# Side-chain requirements of a minibinder for an archaeal GxxExxY protein

The target, a GxxExxY protein from Archaea or possibly one domain of it, has the sequence: MWYSFDEIQEKIETVLNQFLTNENELLMIDSNELTISSKFSAYLALEFPEWDVDCEYIRDMTEVKRLKKDGTNVRIIPDIVIHHRLSNDNLMVIEVKKSPPYFLPDQEVKDDLVRLQKMTSDEKYNYHFGLFVLFYIKEKSGKSPILKFFQNSKVF

The starting design is a helical minibinder of 89 residues: SLSIEEKLSILDDLAQEMQITGDFSLYDEYAKLLEEVEEMAKANEVSEEIKERVRVFRIKLEVLDIAIKNGITEYEELSDLFDEIAAKQ

Folding the sequences together gives this model.
């Protein structure tokens, strides 16, 4: 066990405070999710200097990570991973969202939460932690993001 | 005071946070605001889109009631419960 859940929460809160303080303009102008994720990952890298922080990572050791959904294999591309490349040291997987469209069911949120649950429970991936983070944009950019943490029960 | 659109936007945020986190501490705030919006929608001529949004928020309140009573906190279960209740409409 590299970090306790409390230690992870403190580290993430530190990253969020720094990101929201320094990069609020990205949220105010409704930047695309990749831009937001990329900047957020830069702050994560500062807080996790012993780890590799990668965006849109599709590699897991020697093969492309995949999820089985509806009886078919679907390629997994997590927004951000914190890990040691070319190893099984999978610390944290993160999914980033901007405010969802109102009125319609938010299938993208559901899909992200399912991926996070799978990646933090299936021994093929075995991430110790997961985080869903939803950022507010435009006039709501001052609001604290919605956070949902996942903890791998097989490790803790 | 806040417009109906501004109140609908706040309802979206409150519902979204409760659904994602499974923490229903915002329930009373949500229920109170929904009542206000329903009164405004009755007192004013509102679009069919707004009427449908209000209907959806009322179904979500019913989902929250059942979830609290039964200890349901997971997003997928809340989503399934919503679909079940909405199908009765």
């Amino acid at each position: 066990m590299w970090y306790s859940f409390d230690e992870i929460q403190e580290k993430i809160e530190t990253v969020l405070n720094q990101f929201l303080t320094n990069e609020n303009e990205l949220l105010m102008i409704d930047s695309n999710e990749l831009t937001i994720s990329s900047k957020f990952s830069a702050y994560l890298a500062l807080e996790f200097p012993e780890w590799d922080v990668d965006c849109e990572y599709i590699r897991d050791m020697t093969e492309v990570k995949r999820l089985k959904k509806d009886g078919t294999n679907v390629r997994i591309i997590p927004d951000i991973v914190i890990h040691h490349r070319l190893s099984n040291d999978n610390l944290m997987v993160i999914e980033v969202k901007k405010s969802p469209p109102y009125f319609l069911p938010d299938q993208e949120v559901k899909d992200d939460l399912v991926r996070l649950q799978k990646m933090t429970s299936d021994e093929k991936y075995n991430y110790h932690f997961g985080l869903f983070v939803l950022f507010y944009i435009k006039e709501k950019s001052g609001k604290s993001p919605i956070l949902k943490f996942f903890q791998n029960s097989k490790v803790f | 005071s806040l417009s109906i659109e501004e109140k609908l936007s706040i309802l979206d945020d409150l519902a979204q946070e409760m659904q994602i986190t499974g923490d229903f501490s915002l329930y009373d705030e949500y229920a109170k605001l929904l009542e206000e919006v329903e009164e405004m929608a009755k007192a004013n001529e509102v679009s069919e889109e707004i009427k449908e949004r209000v209907r959806v928020f009322r179904i979500k309140l019913e989902v929250l009631d059942i979830a609290i009573k039964n200890g349901i906190t997971e997003y997928e279960e809340l989503s399934d419960l919503f679909d079940e209740i909405a199908a009765k409409q």

The site combines a loop (P100 to D106), a helix bearing V109, K110 and L113, and a hydrophobic strand surface formed by F132, L134 and I146. Another target loop supplies Y136, K140 and K143. At the start, binder helix 1 lies across the strands and reaches K140 and K143, helix 3 meets target Y102, and helix 4 rests on the target helix.

All structures and binding effects described here are computed, and none is measured. Each round applies its substitutions to the best design so far.

## Helix 1 and the target loops

Round 1 makes Q19H in helix 1, and binding is expected to increase greatly relative to the starting design. Q19 has no lasting partner, whereas H19 lies against target F103 and P105, plausibly because its flat ring suits both aromatic and proline surfaces. Binder Q16 also reaches F103, and binder D12 and Y75 gain hydrogen bonds to the target backbone at F103 and D106, although S9 loses its backbone hydrogen bond with target K140. Q19H is carried forward.

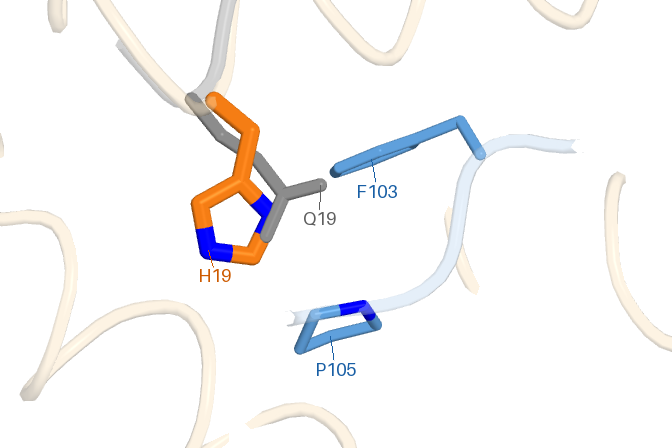
Q19H beside target F103 and P105, with the old side chain in gray, the new one in orange and target residues in blue. Each close-up shows one of several predicted models, with close polar atoms joined by dashes; the text goes by what most predictions agree on, which may be fewer bonds.

Given Q16E in round 2, the variant is expected to fall far short of the best design so far. Q16 hydrogen-bonds to target S99 and sits against F103, L134 and I146; with glutamate, the binder cannot be placed reliably. Burying a charge among these hydrophobic residues may be costly in this design, but no dependable structure confirms it.

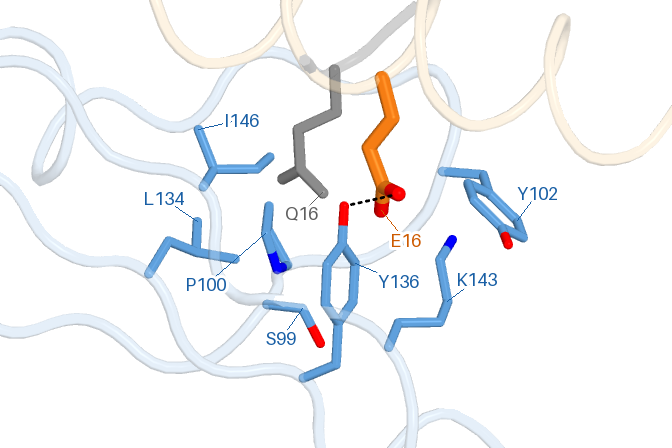
Q16E among target residues including S99, L134 and I146.

In round 3, the E17N/H19R/K60Y variant is predicted to associate less readily with the target. N17 only grazes target I146, on which E17 rests. R19 hydrogen-bonds to the backbone of target F103 and L104 but gives up P105, while Y60 in helix 3 trades the lysine's hydrogen bond to the F103 backbone for packing on that residue. Binder Q16 also loses its bond to target S99. The cost cannot be assigned to any one substitution.

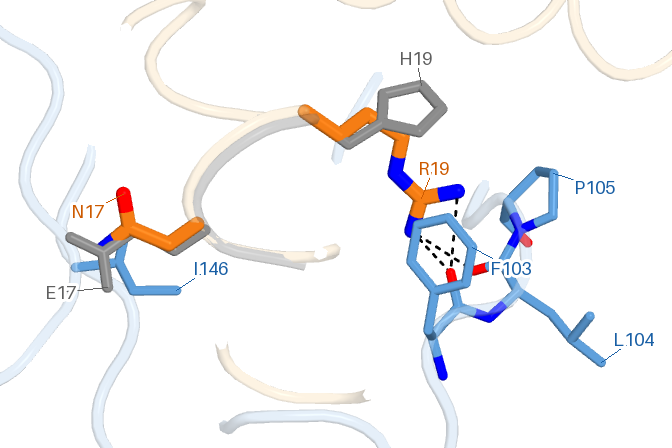
H19R and E17N with target F103, L104, P105 and I146.

Round 4 tests S9Y, which is predicted to come out far behind the best design so far. The serine hydrogen-bonds to target K140, whereas the tyrosine merely leans against it. A short side chain probably places its hydroxyl where the lysine can use it, and the long aromatic one does not.

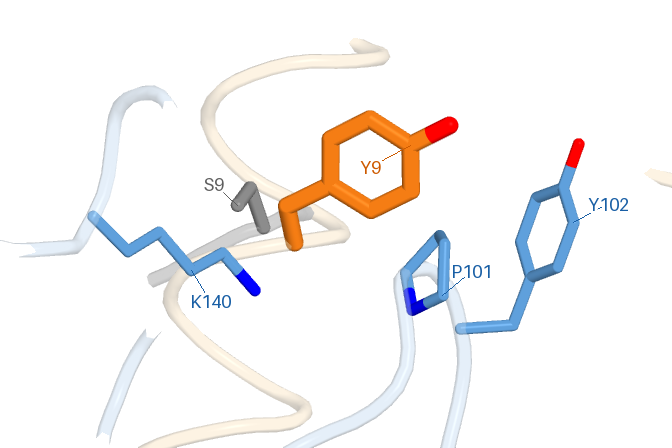
S9Y with target P101, Y102 and K140.

## Helices 1 and 4 on the target helix and strands

With Y75E in helix 4, round 5 gives much weaker predicted binding. Y75 covers target V109, K110 and L113 and hydrogen-bonds to the D106 backbone. E75 retains only K110 and L113, and binder D12 loses its hold on target F103. Although a negative charge might seem suited to K110, the tyrosine's ring and hydroxyl appear to be worth more.

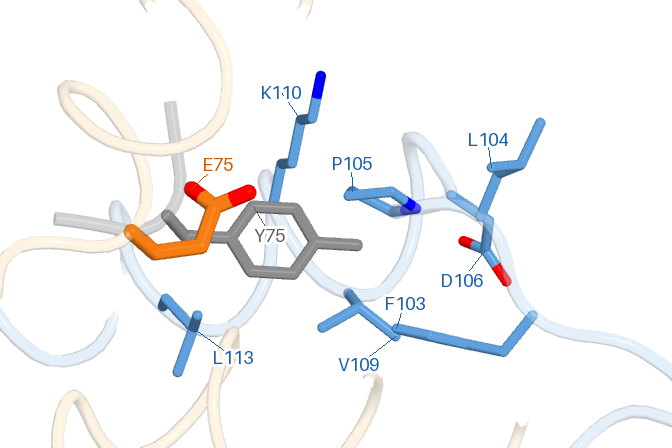
Y75E with target residues including D106, V109, K110 and L113.

Once A15Q is introduced in round 6, binding is expected to decrease. The alanine in helix 1 touches target F103, but the glutamine finds no stable partner, and binder D12 and Q16 lose F103 as well. A small residue here may leave room for the target's ring to settle against the helix.

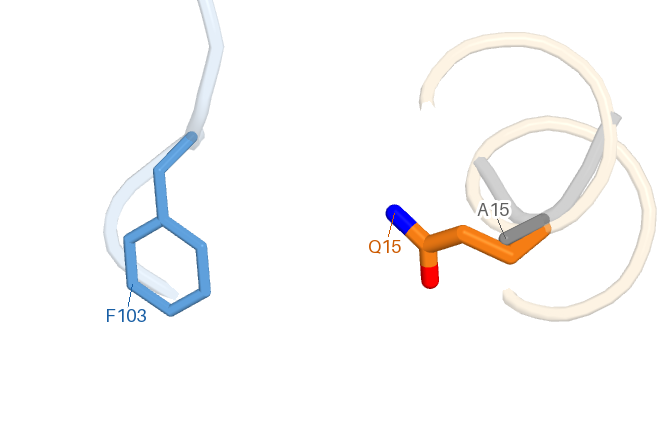
A15Q beside target F103.

Given Q16F in round 7, the design is expected to fall well short of the best design so far. Phenylalanine keeps target L134 and I146 and adds P100, L104 and V109, but forfeits the S99 hydrogen bond and the contact with F103. Binder H19 and D13 also lose target F103 and Y136, respectively. The bulky ring seems to make its own contacts at its neighbours' expense.

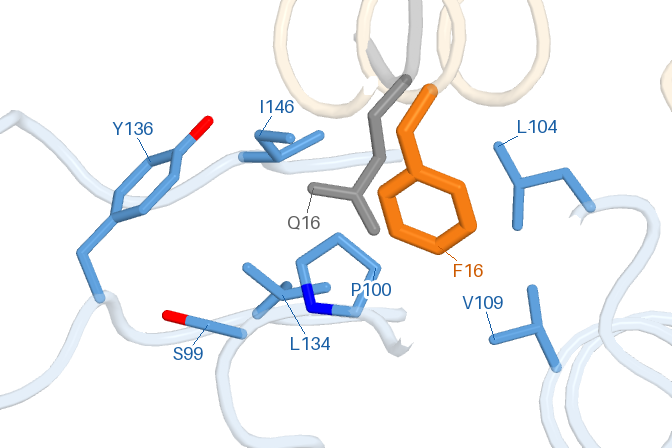
Q16F with target residues including P100, L104, V109, L134 and I146.

The Y75D variant of round 8 is predicted to associate far less readily. No trustworthy arrangement of the complex emerges, so the aspartate's contacts are unknown. As with glutamate, an acid is probably a poor replacement for a ring lying across target V109, K110 and L113.

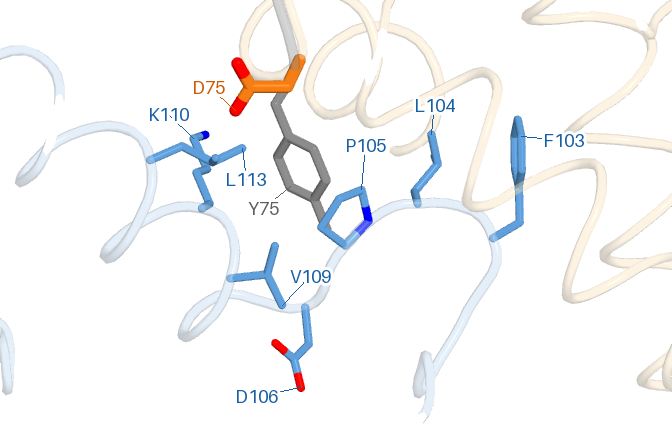
Y75D with target residues including D106, V109, K110 and L113.

When A15G/Q16L/Y75L is tested in round 9's successor slot, the same three-position comparison applies, but first comes round 9 itself: D13E/E17K/R53E, which is predicted to finish far behind the best design so far. D13 forms salt bridges with target K140 and K143, whereas E13 here bridges only to K143. K17 still touches target I146 and E53 in helix 3 still touches Y102, but binder Q16 loses target L134. The lost bridge or either charge reversal could be responsible.

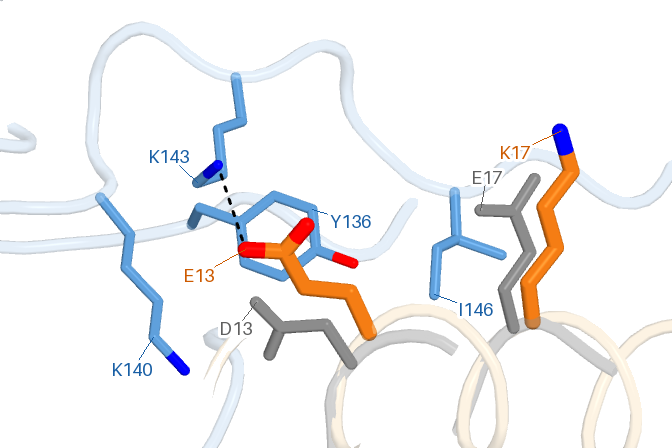
D13E and E17K with target Y136, K140, K143 and I146.

All told, the A15G/Q16L/Y75L variant of round 10 is modelled to bind much more weakly. G15 scarcely reaches target F103. The leucines preserve the packing partners of Q16 and Y75 but cannot reproduce their hydrogen bonds to target S99 and D106. Those losses may contribute, as may glycine's tendency to loosen a helix, but the effects are not separable.

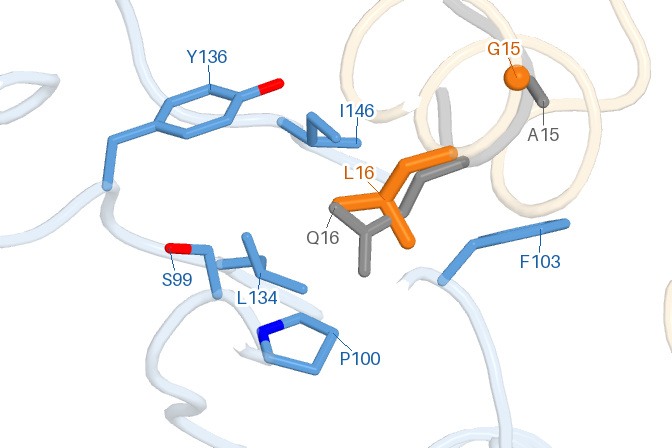
Q16L and A15G with target residues including S99, F103, L134 and I146.

## The surfaces around target Y102 and F103

With R53V in round 11, binding is expected to decrease sharply. The arginine extends from helix 3 to target Y102, while valine makes no sustained contact with the target. It is probably too short to reach the ring, and its branched side chain is also less suited to a helix.

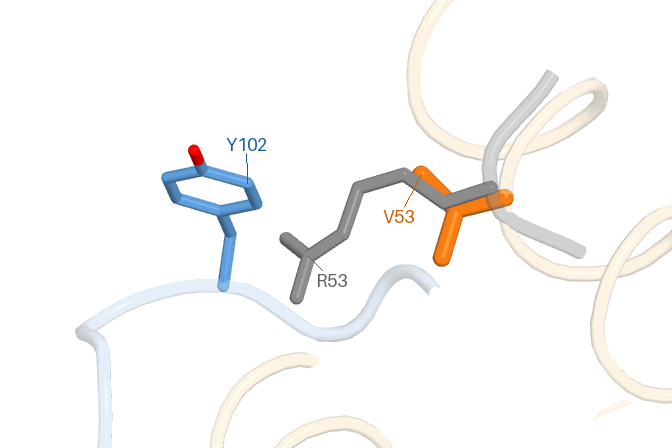
R53V beside target Y102.

Given D12P/Q16R/S79R in round 12, the variant is expected to fall far below the best design so far. Beforehand, D12 holds target Y102 and F103, Q16 lies on the strands, and S79 in helix 4 touches target P105. Afterwards, the binding mode is too uncertain to interpret. Proline may distort helix 1, and either arginine may be hard to accommodate.

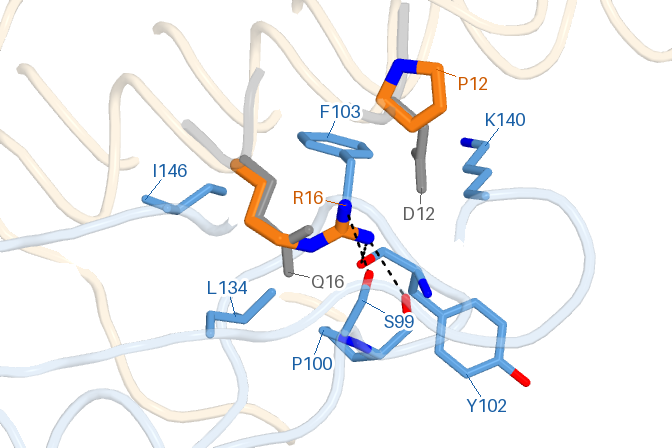
Q16R and D12P with target residues including Y102, F103, L134 and I146.

In round 13, the K60F variant is predicted to associate more readily with the target. The lysine's hydrogen bond to the target F103 backbone gives way to packing between F60 and F103. Along helix 3, V56 also reaches F103 and E49 hydrogen-bonds to target Y102. Binder S9 regains its backbone bond with target K140, while Q16 loses its bond to S99. A more hydrophobic seat for F103 plausibly explains the gain; the similar packing by Y60 in round 3 may be offset by its hydroxyl or its companion substitutions. K60F is carried forward.

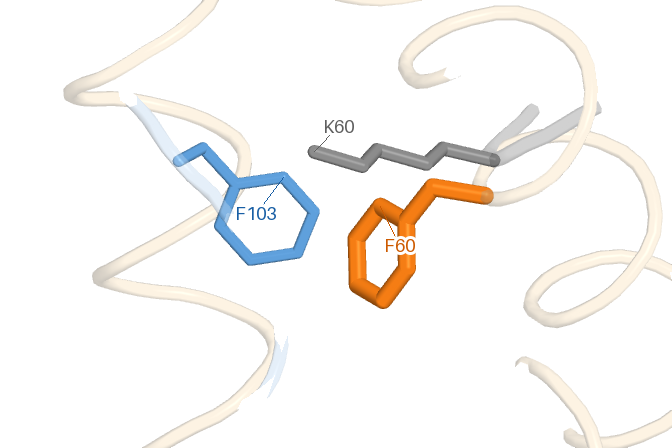
K60F beside target F103.

## The polar face of helix 1 and the neighbouring helices

Round 14 tests D13N, which is predicted to come out behind the best design so far. Asparagine stays against target Y136 and K140 and hydrogen-bonds to the latter, but the salt bridges to K140 and K143 disappear. Since the side chains are nearly the same size, the result points to the value of the negative charge.

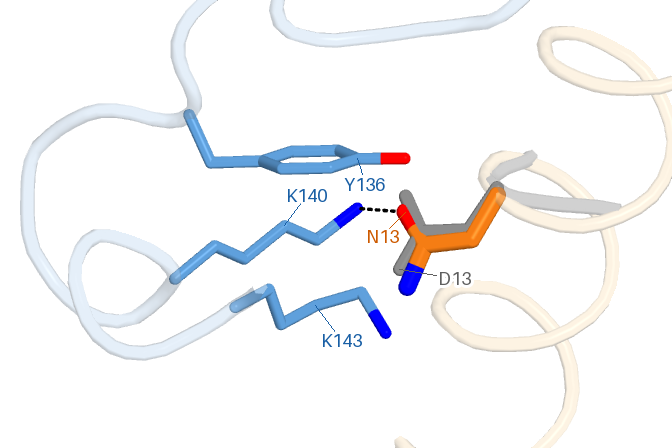
D13N with target Y136, K140 and K143.

Taken together, Q16E/F57L/S79M in round 15 gives stronger predicted binding. E16 keeps target F103, L134 and I146 and adds P100, and L57 in helix 3 maintains contact with F103. Where S79 by now only brushes target P105, the longer M79 spans P105, D106, Q107 and K110. That added surface is a plausible source of the gain, though no variant isolates it. Q16E, so unfavourable in round 2, is at least tolerated here, perhaps because the S99 bond is already gone or because the other substitutions compensate. All three are carried forward.

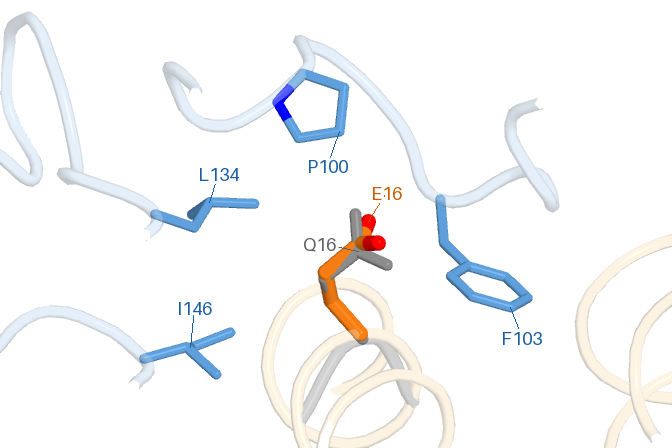
Q16E with target P100, F103, L134 and I146.

Once D13L/A15E/R53N is introduced in round 16, binding is expected to drop steeply. The complex has no dependable geometry, so only the former contacts offer clues. The substitutions remove the charge paired with target K140 and K143, put an acid where alanine meets F103, and shorten the side chain that reaches Y102. Any of these could contribute.

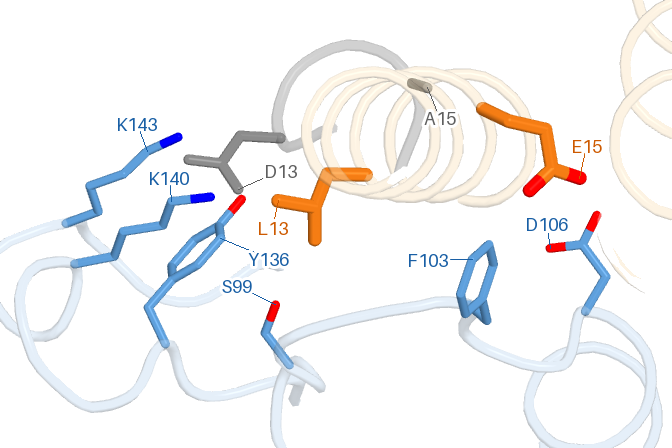
D13L and A15E with target residues including F103, Y136, K140 and K143.

Given D13E alone in round 17, the variant is expected to roughly equal the best design so far, and D13 is retained. Glutamate preserves the salt bridges to target K140 and K143 and the contact with Y136, suggesting that charge matters more than length. This shifts suspicion in round 9 towards E17K or R53E, although the background differs.

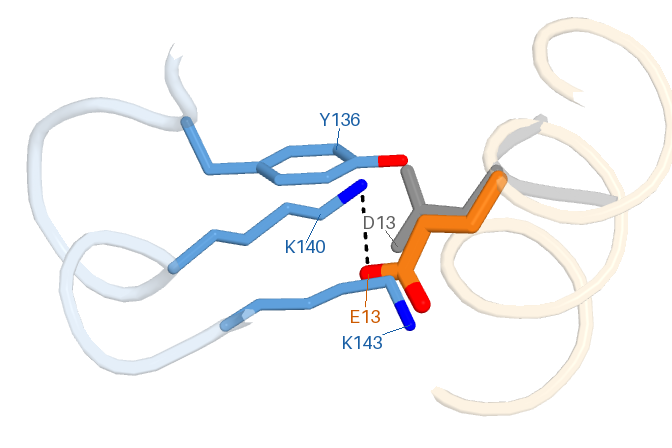
D13E with target Y136, K140 and K143.

The D12I variant of round 18 is predicted to associate less readily. Isoleucine still lies against target Y102 and F103 but cannot hydrogen-bond to the F103 backbone. Binder E16, V56 and M79 also lose target L134, L104 and D106, respectively, so the aspartate may help to align the loop with the binder.

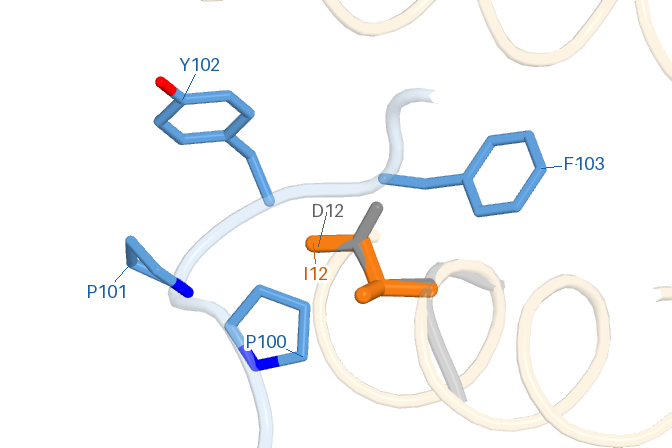
D12I with target P100, P101, Y102 and F103.

## The interface as a whole

The best design overall comes from round 15, carries Q16E/Q19H/F57L/K60F/S79M, and is predicted to bind far more strongly than the start, with a confidently modelled interface.

Its sequence is: SLSIEEKLSILDDLAEEMHITGDFSLYDEYAKLLEEVEEMAKANEVSEEIKERVRVLRIFLEVLDIAIKNGITEYEELMDLFDEIAAKQ

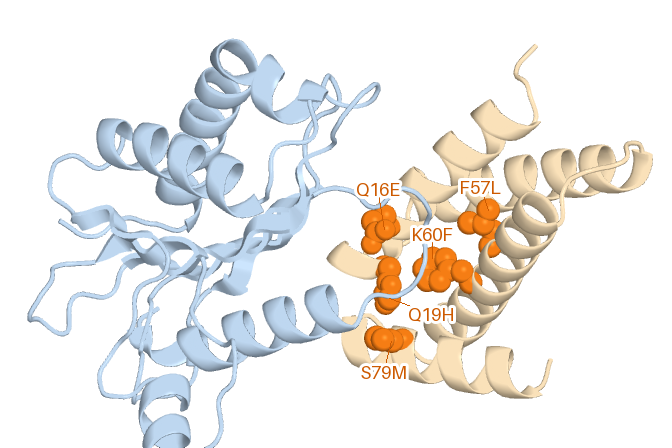
The final complex, with the target in pale blue, the binder in pale orange and the side chains that differ from the start as orange spheres.

The predictions favour a binder that encloses the target loop from Y102 to P105. On the binder, this means histidine at 19, phenylalanine at 60, a small alanine at 15, a hydrogen-bonding aspartate at 12 and a long arginine at 53. Target K140 and K143 are best met by an acid at binder position 13, with serine at 9 also bonding to K140. Against the target helix, the predictions favour tyrosine at 75, while methionine at 79 is supported as part of a set with E16 and L57.

They disfavour acids at binder position 75, larger residues at 9 and 15, a short hydrophobic residue at 53, and loss of the charge at 13 or the hydrogen bond at 12. Position 16 needs particular care: despite its hydrophobic surroundings, glutamine is preferred to phenylalanine, and glutamate fares well only in the company of other substitutions.